Scientist: The target is a NifU N-terminal domain-containing protein of the NIF FeS cluster assembly system, from an unclassified Bacteroides: MVTIRKILKDCGYSDKAIAYYINRVNVGVIDKPTIQHAITGPCGDTIEYYFIIESNVIREVKFLAIGCPGIYSSGSALTTMILGKTPEQAIRLHVEDIVDFLEGVPEMKMECVVLAKKGMDEALVNL

The starting binder is a nanobody, numbered sequentially along its chain: EVQLVESGGGLVQPGGSLRLSCAASGVTSSNIRMGWFRQAPGKGREFVATHFNSPEWDRTNYADSVKGRFTISRDNAGNSVYLQMNSLRAEDTAVYYCLFKVAIEDEPPLWISYWGQGTQVTVSS

This is the structural model for those sequences.
Amino acid sequence: MVTIRKILKDCGYSDKAIAYYINRVNVGVIDKPTIQHAITGPCGDTIEYYFIIESNVIREVKFLAIGCPGIYSSGSALTTMILGKTPEQAIRLHVEDIVDFLEGVPEMKMECVVLAKKGMDEALVNL
Amino acid sequence: EVQLVESGGGLVQPGGSLRLSCAASGVTSSNIRMGWFRQAPGKGREFVATHFNSPEWDRTNYADSVKGRFTISRDNAGNSVYLQMNSLRAEDTAVYYCLFKVAIEDEPPLWISYWGQGTQVTVSS
């Protein structure tokens, strides 16, 4: 039997991206969040972010997603990268920063990374 | 084999109403997420509405362009999803597609997407 890790590795996901997906890093909800925002892409992939922002600092962040493993890896990466940052600092991140943090994702999954970034930006711009 | 059949499209005047239906067959999982999307001539497919129902994520979402005019709903027993479209405008003209995402794994989740064939909605005088 081929494991999910082996399948994803063969698709071009890095070990780090796979580990974030498998371990569900930062997946969850926050009760009474400062911001709650969802984005749905044309493929039907959805990501929803939950933030606690106090004194212009992201104190807590979690997300839920429905879609390919790439949207989960991207959400986990983004939420990890932005914890403790200001919303302005988070918005200045680029898609390539997320890919670099994950040490690579399949080229055909770049739209998942873009969607995750766009959803985060939409959430934080609406402050 | 999962199959989706949309119905309810047609020609309607501005300000009118239509109700779209999407019936799924062959679905064996209860972990399903549903939505409506549309594609106008010469444009990419766009999100219209989704209905998520899980303990963690029980939510209805709409595109800004349809909020207050469109309502998504579902049939608990029949794996059907509906879109009530009121106050229709010319810019709502599109092929409307239903989407079912069905989980084949839960932790971590692995989703399969199924799309309907589309139903034409034309809003014209």

Where do they meet?

Colleague: The structures and binding changes here are all computed, not measured. The site covers target strands bearing A38, T40, G44, D45, T46, E48 and L64 to I66, loop residues such as P42, C43 and G67, and helical residues I4, Y21, I22 and Y72. The binder uses all three CDRs and some framework.

Scientist: Does the binder replacement W57L, in CDR2, weaken binding?

Colleague: No, predicted binding looks unaffected. Tryptophan lies across the target's T46, E48 and L64 to I66 and hydrogen-bonds to E48, whereas leucine only grazes E48, Y50 and L64. That broad contact seems dispensable, but with no gain the starting design remains the running best.

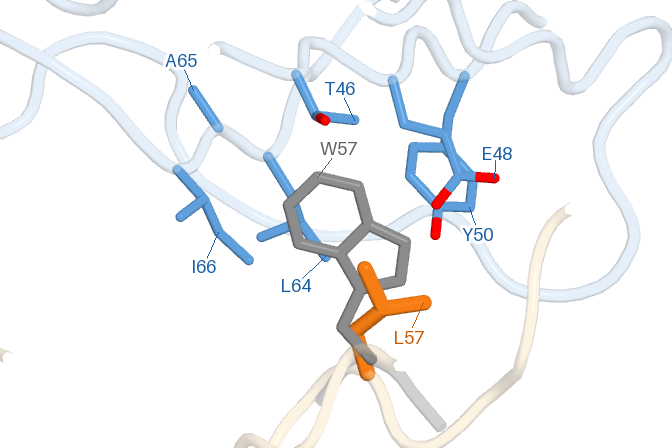
W57L near target T46, E48 and L64, with the old side chain gray, the new one orange and target residues blue. Here and below, any dashes link polar atoms that lie close in one sampled model; a bond that most other predictions lack is treated as absent in the text.

Scientist: Were the binder to carry W57Y with P109M, how would it fare?

Colleague: Likely far worse than the running best, with no reliable docking. In CDR3, P109 rests against the target's Y72 and makes a backbone hydrogen bond to Y21. Since leucine is tolerated at 57, I suspect the loss of proline's rigidity, though the pair hides the cause.

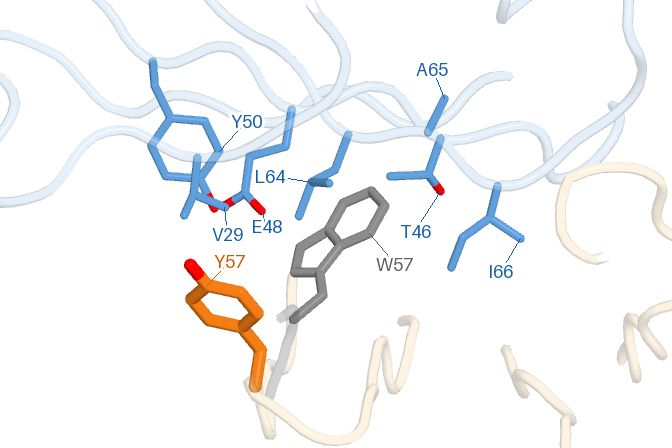
W57Y beside target T46, E48, L64 and I66.

Scientist: Does L110K, in CDR3, improve binding, or is it a liability?

Colleague: It's a large predicted liability. Leucine sits against the target's P69, and the lysine candidate finds no convincing position. A charge may be costly in this nonpolar spot.

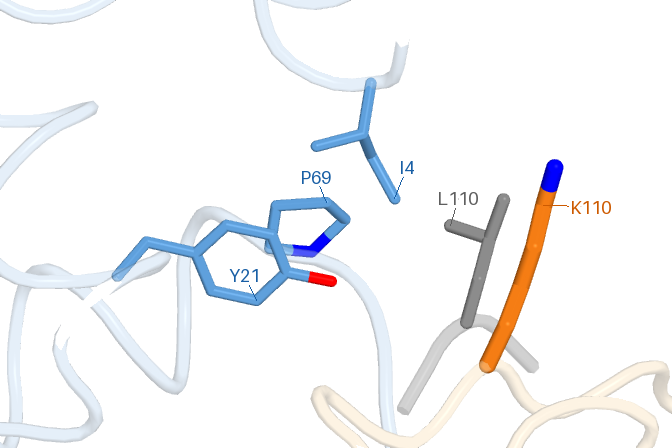
L110K among target I4, Y21 and P69.

Scientist: Rank F52L with P109Y against the running best: which binds more strongly?

Colleague: The running best, by a wide predicted margin. The new complex is too uncertain to read. F52, in CDR2, normally covers the target's T46 and I66, and the CDR3 proline is gone again, so either replacement could be responsible.

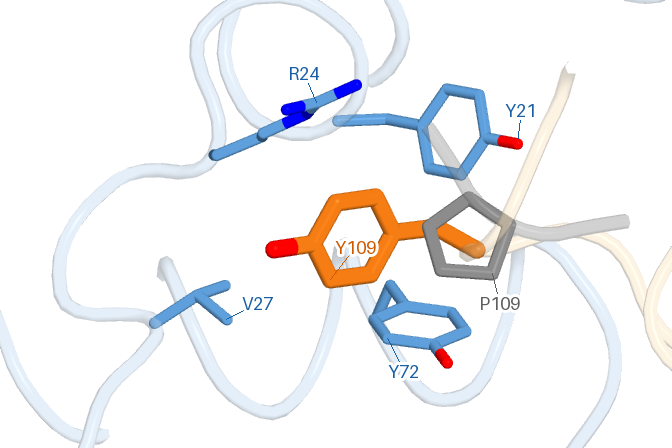
P109Y near target Y21, R24 and Y72.

Scientist: Would you class binding with L99V and P109S as increased, decreased or unchanged?

Colleague: Sharply decreased in the prediction, with no settled pose. Valine shortens a CDR3 side chain that meets the target's G44, and serine makes the loop more flexible. Every candidate lacking P109 fares badly, which suggests it shapes the loop, but each carries a second replacement.

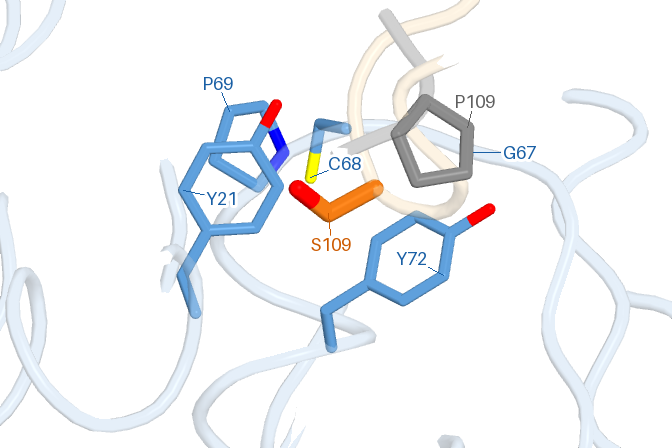
P109S, laid onto the earlier design's pose, near target Y21, P69 and Y72.

Scientist: Does K101Y, in CDR3, weaken binding?

Colleague: No, computed binding is about the same. Lysine lies along the target's G44 and I66 and forms a salt bridge with D45. Tyrosine keeps that packing, reaches G67, and hydrogen-bonds to D45's side chain and backbone, apparently an even trade. K101 stays.

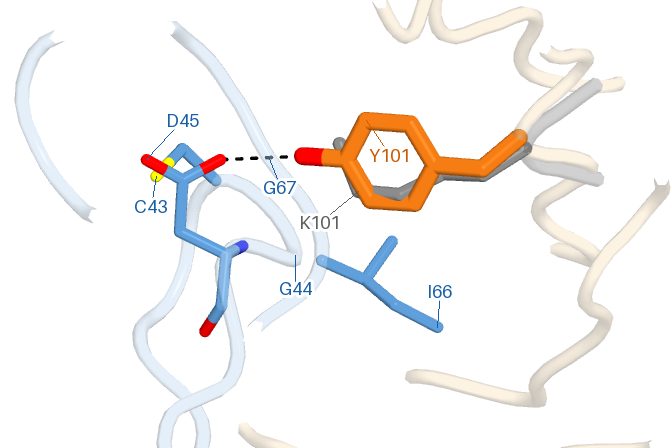
K101Y beside target G44, D45, I66 and G67.

Scientist: How would a candidate with R59S and W111F fare?

Colleague: Likely far worse, and it cannot be placed with confidence. Serine gives up CDR2's salt bridge to the target's E48. In CDR3, W111 covers the target's I66, G67 and Y72 and donates a hydrogen bond to Y72, which phenylalanine cannot do. The effects can't be separated.

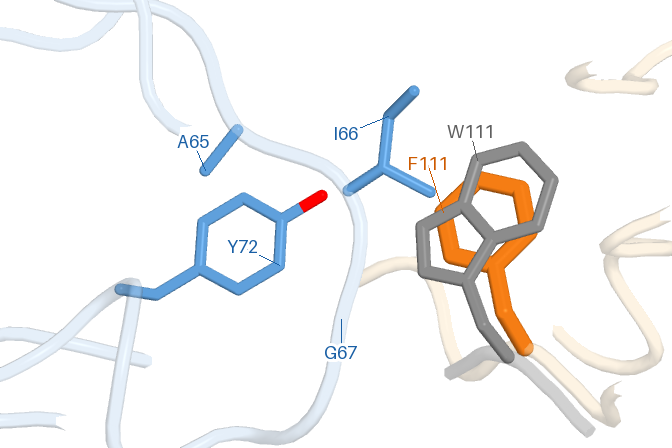
W111F near target I66, G67 and Y72.

Scientist: Is T50V with L110D an improvement or a liability?

Colleague: A severe liability, by prediction, leaving no dependable binding mode. The binder's T50, in CDR2, only brushes the target's T40, while aspartate replaces the leucine beside target P69. That fits position 110 disliking charge, although valine may contribute.

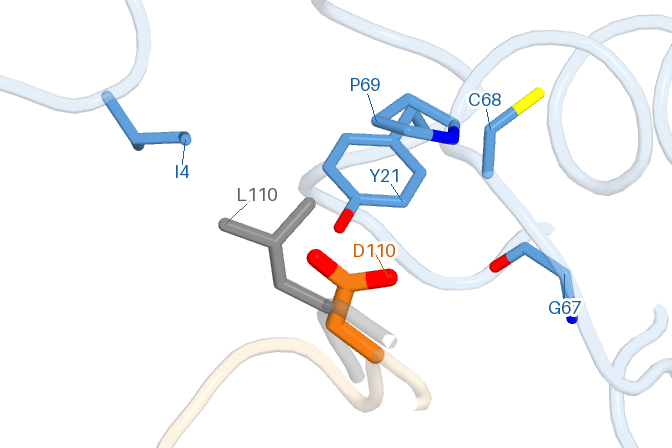
L110D among target I4, Y21 and P69.

Scientist: Which binds more strongly, L99F or the running best?

Colleague: The running best is predicted to. Phenylalanine still meets the target's G44, and binder K101 gains packing with D45, but framework F37 loses the target's T40. The larger ring may nudge the neighbouring framework away.

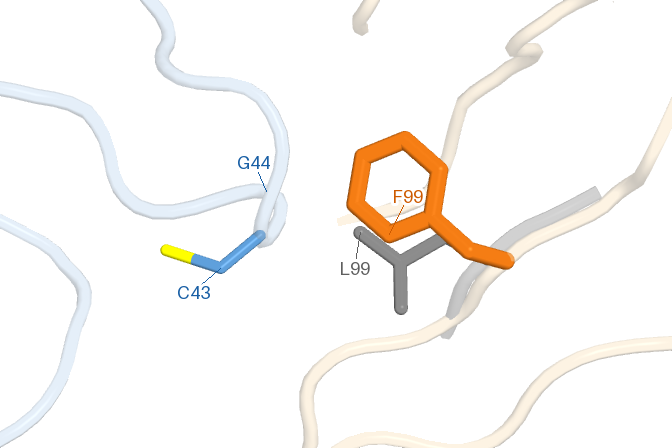
L99F next to target C43 and G44.

Scientist: How would you classify binding with F52I and L110I?

Colleague: Increased, in the model. I52 keeps the target's I66 but leaves T46, and I110 trades P69 for a light touch on I4 and Y21. Meanwhile binder P108 gains the target's I4, and P109 settles against Y21. CDR3 may seat better on the helices, though neither replacement can take sole credit. Both enter the running best.

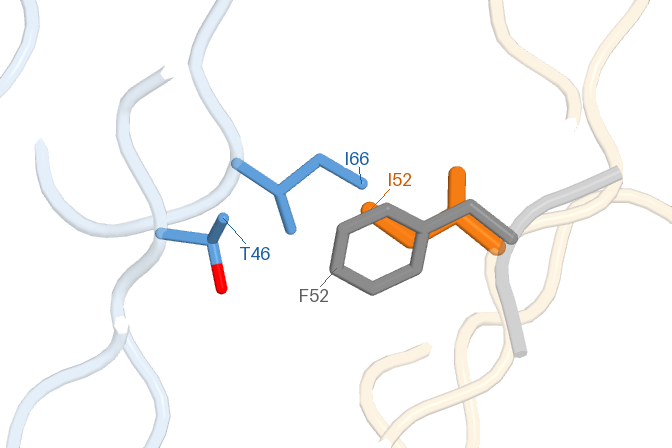
F52I beside target T46 and I66.

Scientist: Does R59L weaken binding?

Colleague: No, it is predicted to strengthen it. Arginine's salt bridge to the target's E48 and hydrogen bond to Y50 disappear. Leucine instead nestles against A38, and binder F37 gains the target's P42. Nonpolar packing may be worth more here than an ion pair that competes with water. L59 is carried forward.

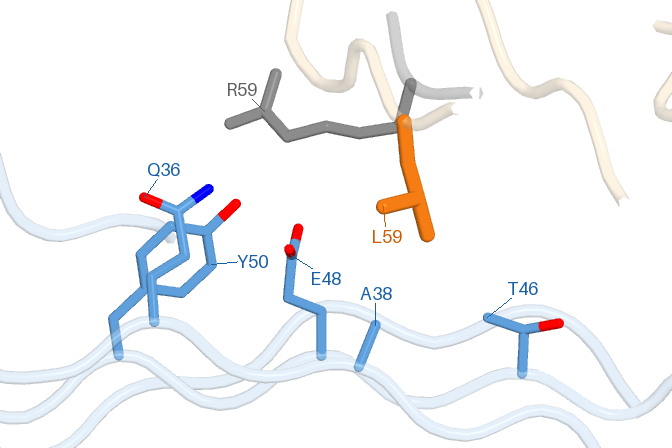
R59L among target A38, E48 and Y50.

Scientist: Were the binder to carry W111K, how would it fare?

Colleague: Likely far worse than the running best, with no trustworthy pose. Tryptophan's ring covers the target's I66, G67 and Y72, and putting a charge against that largely nonpolar surface is probably expensive.

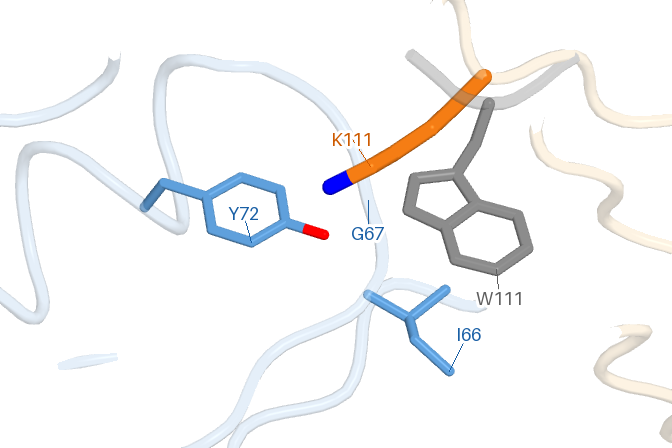
W111K, laid onto the earlier design's pose, near target I66, G67 and Y72.

Scientist: Does L59K help or hurt?

Colleague: It hurts predicted binding greatly. Lysine restores a salt bridge to the target's E48, and binder L99 gains contact with G44, but the packing against A38 is lost. Leucine thus beats both positive residues here, though the contacts don't explain so large a drop.

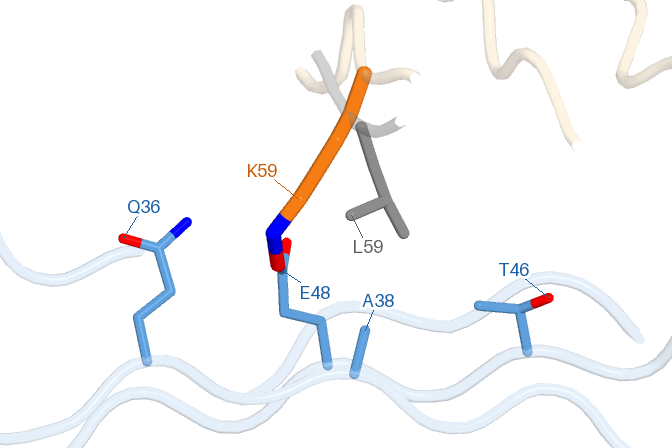
L59K near target A38, T46 and E48.

Scientist: How does I52Q rank against the running best?

Colleague: The running best appears stronger in the prediction. Glutamine hardly reaches the target's I66, which isoleucine presses against. Binder R33 gains hydrogen bonds to the target's T40 and T46, but these seem not to repay the lost hydrophobic contact.

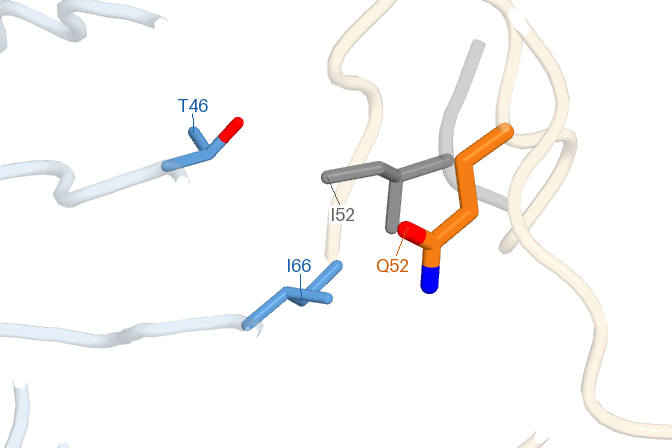
I52Q beside target T46 and I66.

Scientist: With R33Q, in CDR1, is binding increased, decreased or unchanged?

Colleague: Increased, as computed. Arginine just leans on the target's I66. Glutamine keeps that contact and hydrogen-bonds to T46 and the backbone of G44, although binder W111 loses G67. The shorter, neutral amide seems well matched to these polar groups, and Q33 joins the running best.

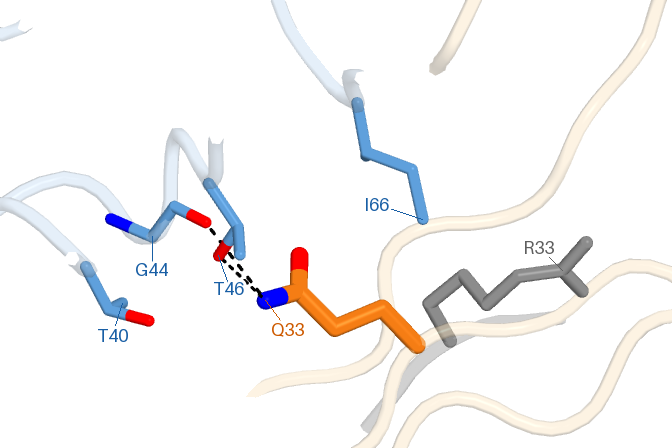
R33Q among target T40, G44, T46 and I66.

Scientist: Does W57F weaken binding?

Colleague: No, the predicted strength holds. Phenylalanine covers the same target residues without the hydrogen bond to E48. Binder W111 regains the target's G67 while K101 loses I66. As with leucine, that bond looks optional, and W57 stays.

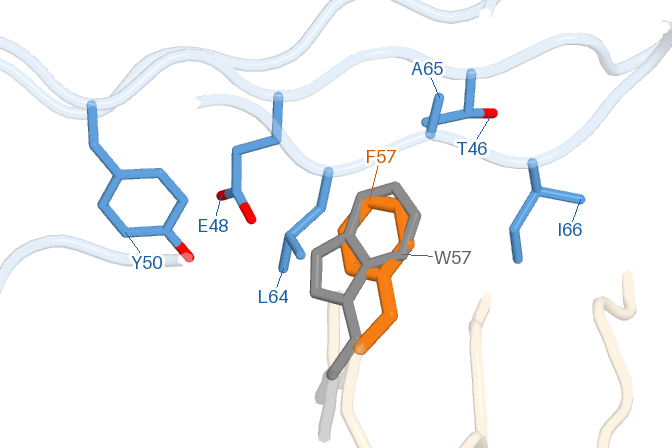
W57F beside target T46, E48, L64 and I66.

Scientist: And how would a candidate with W111M fare?

Colleague: Likely on par with the running best, so W111 is retained. Methionine loses the hydrogen bond to the target's Y72 but contacts I66 and G67, and framework N61 gains a hydrogen bond to target T40. Set against lysine, this suggests that nonpolar bulk matters more than the ring itself.

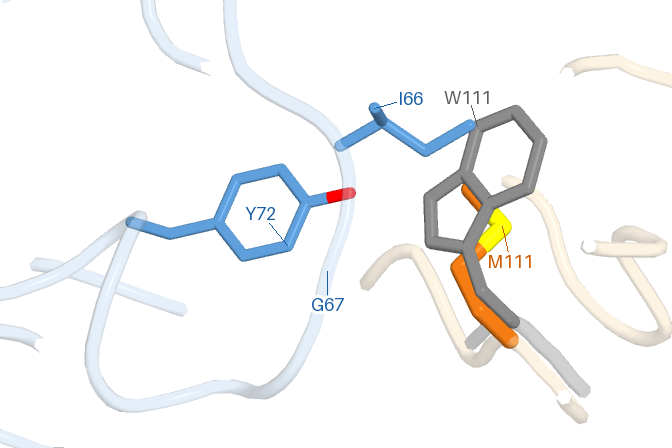
W111M near target I66, G67 and Y72.

Scientist: Which design comes out best overall?

Colleague: The one carrying R33Q, F52I, R59L and L110I. It is predicted to bind far better than the start, with a confidently modelled interface: EVQLVESGGGLVQPGGSLRLSCAASGVTSSNIQMGWFRQAPGKGREFVATHINSPEWDLTNYADSVKGRFTISRDNAGNSVYLQMNSLRAEDTAVYYCLFKVAIEDEPPIWISYWGQGTQVTVSS

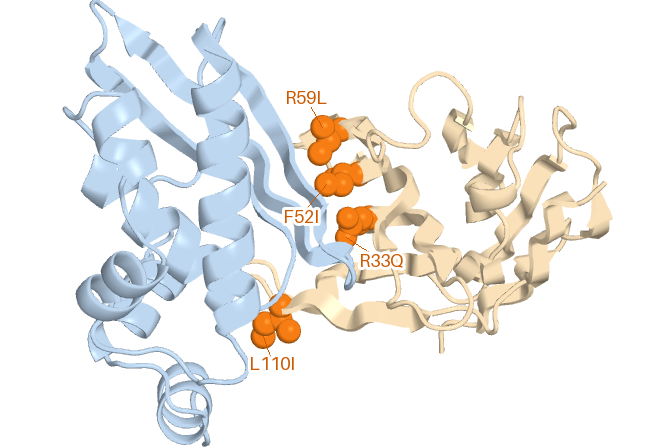
The final complex, with the target pale blue, the binder pale orange and side chains that differ from the start as orange spheres.

Scientist: So what does this target want from a binder?

Colleague: The predictions favor hydrophobic cover around the target's I66, from isoleucine at binder position 52 and tryptophan or methionine at 111, plus leucine at 59 against target A38. They favor glutamine at 33 for hydrogen bonds to the target's G44 and T46, and lysine or tyrosine at 101 to engage D45. Position 57 accepts tryptophan, phenylalanine or leucine.

In the modelled complex, framework F37, F47 and W115 hold the target's T40 to G44 stretch, while P108 and P109 meet the helices around Y21. Keeping P109 and a nonpolar residue at 110 looks prudent, though the proline's role is never isolated. The predictions disfavor lysine at 59, 110 or 111, glutamine at 52 and phenylalanine at 99, and a salt bridge to the target's E48 does not appear worth giving up the contact with A38.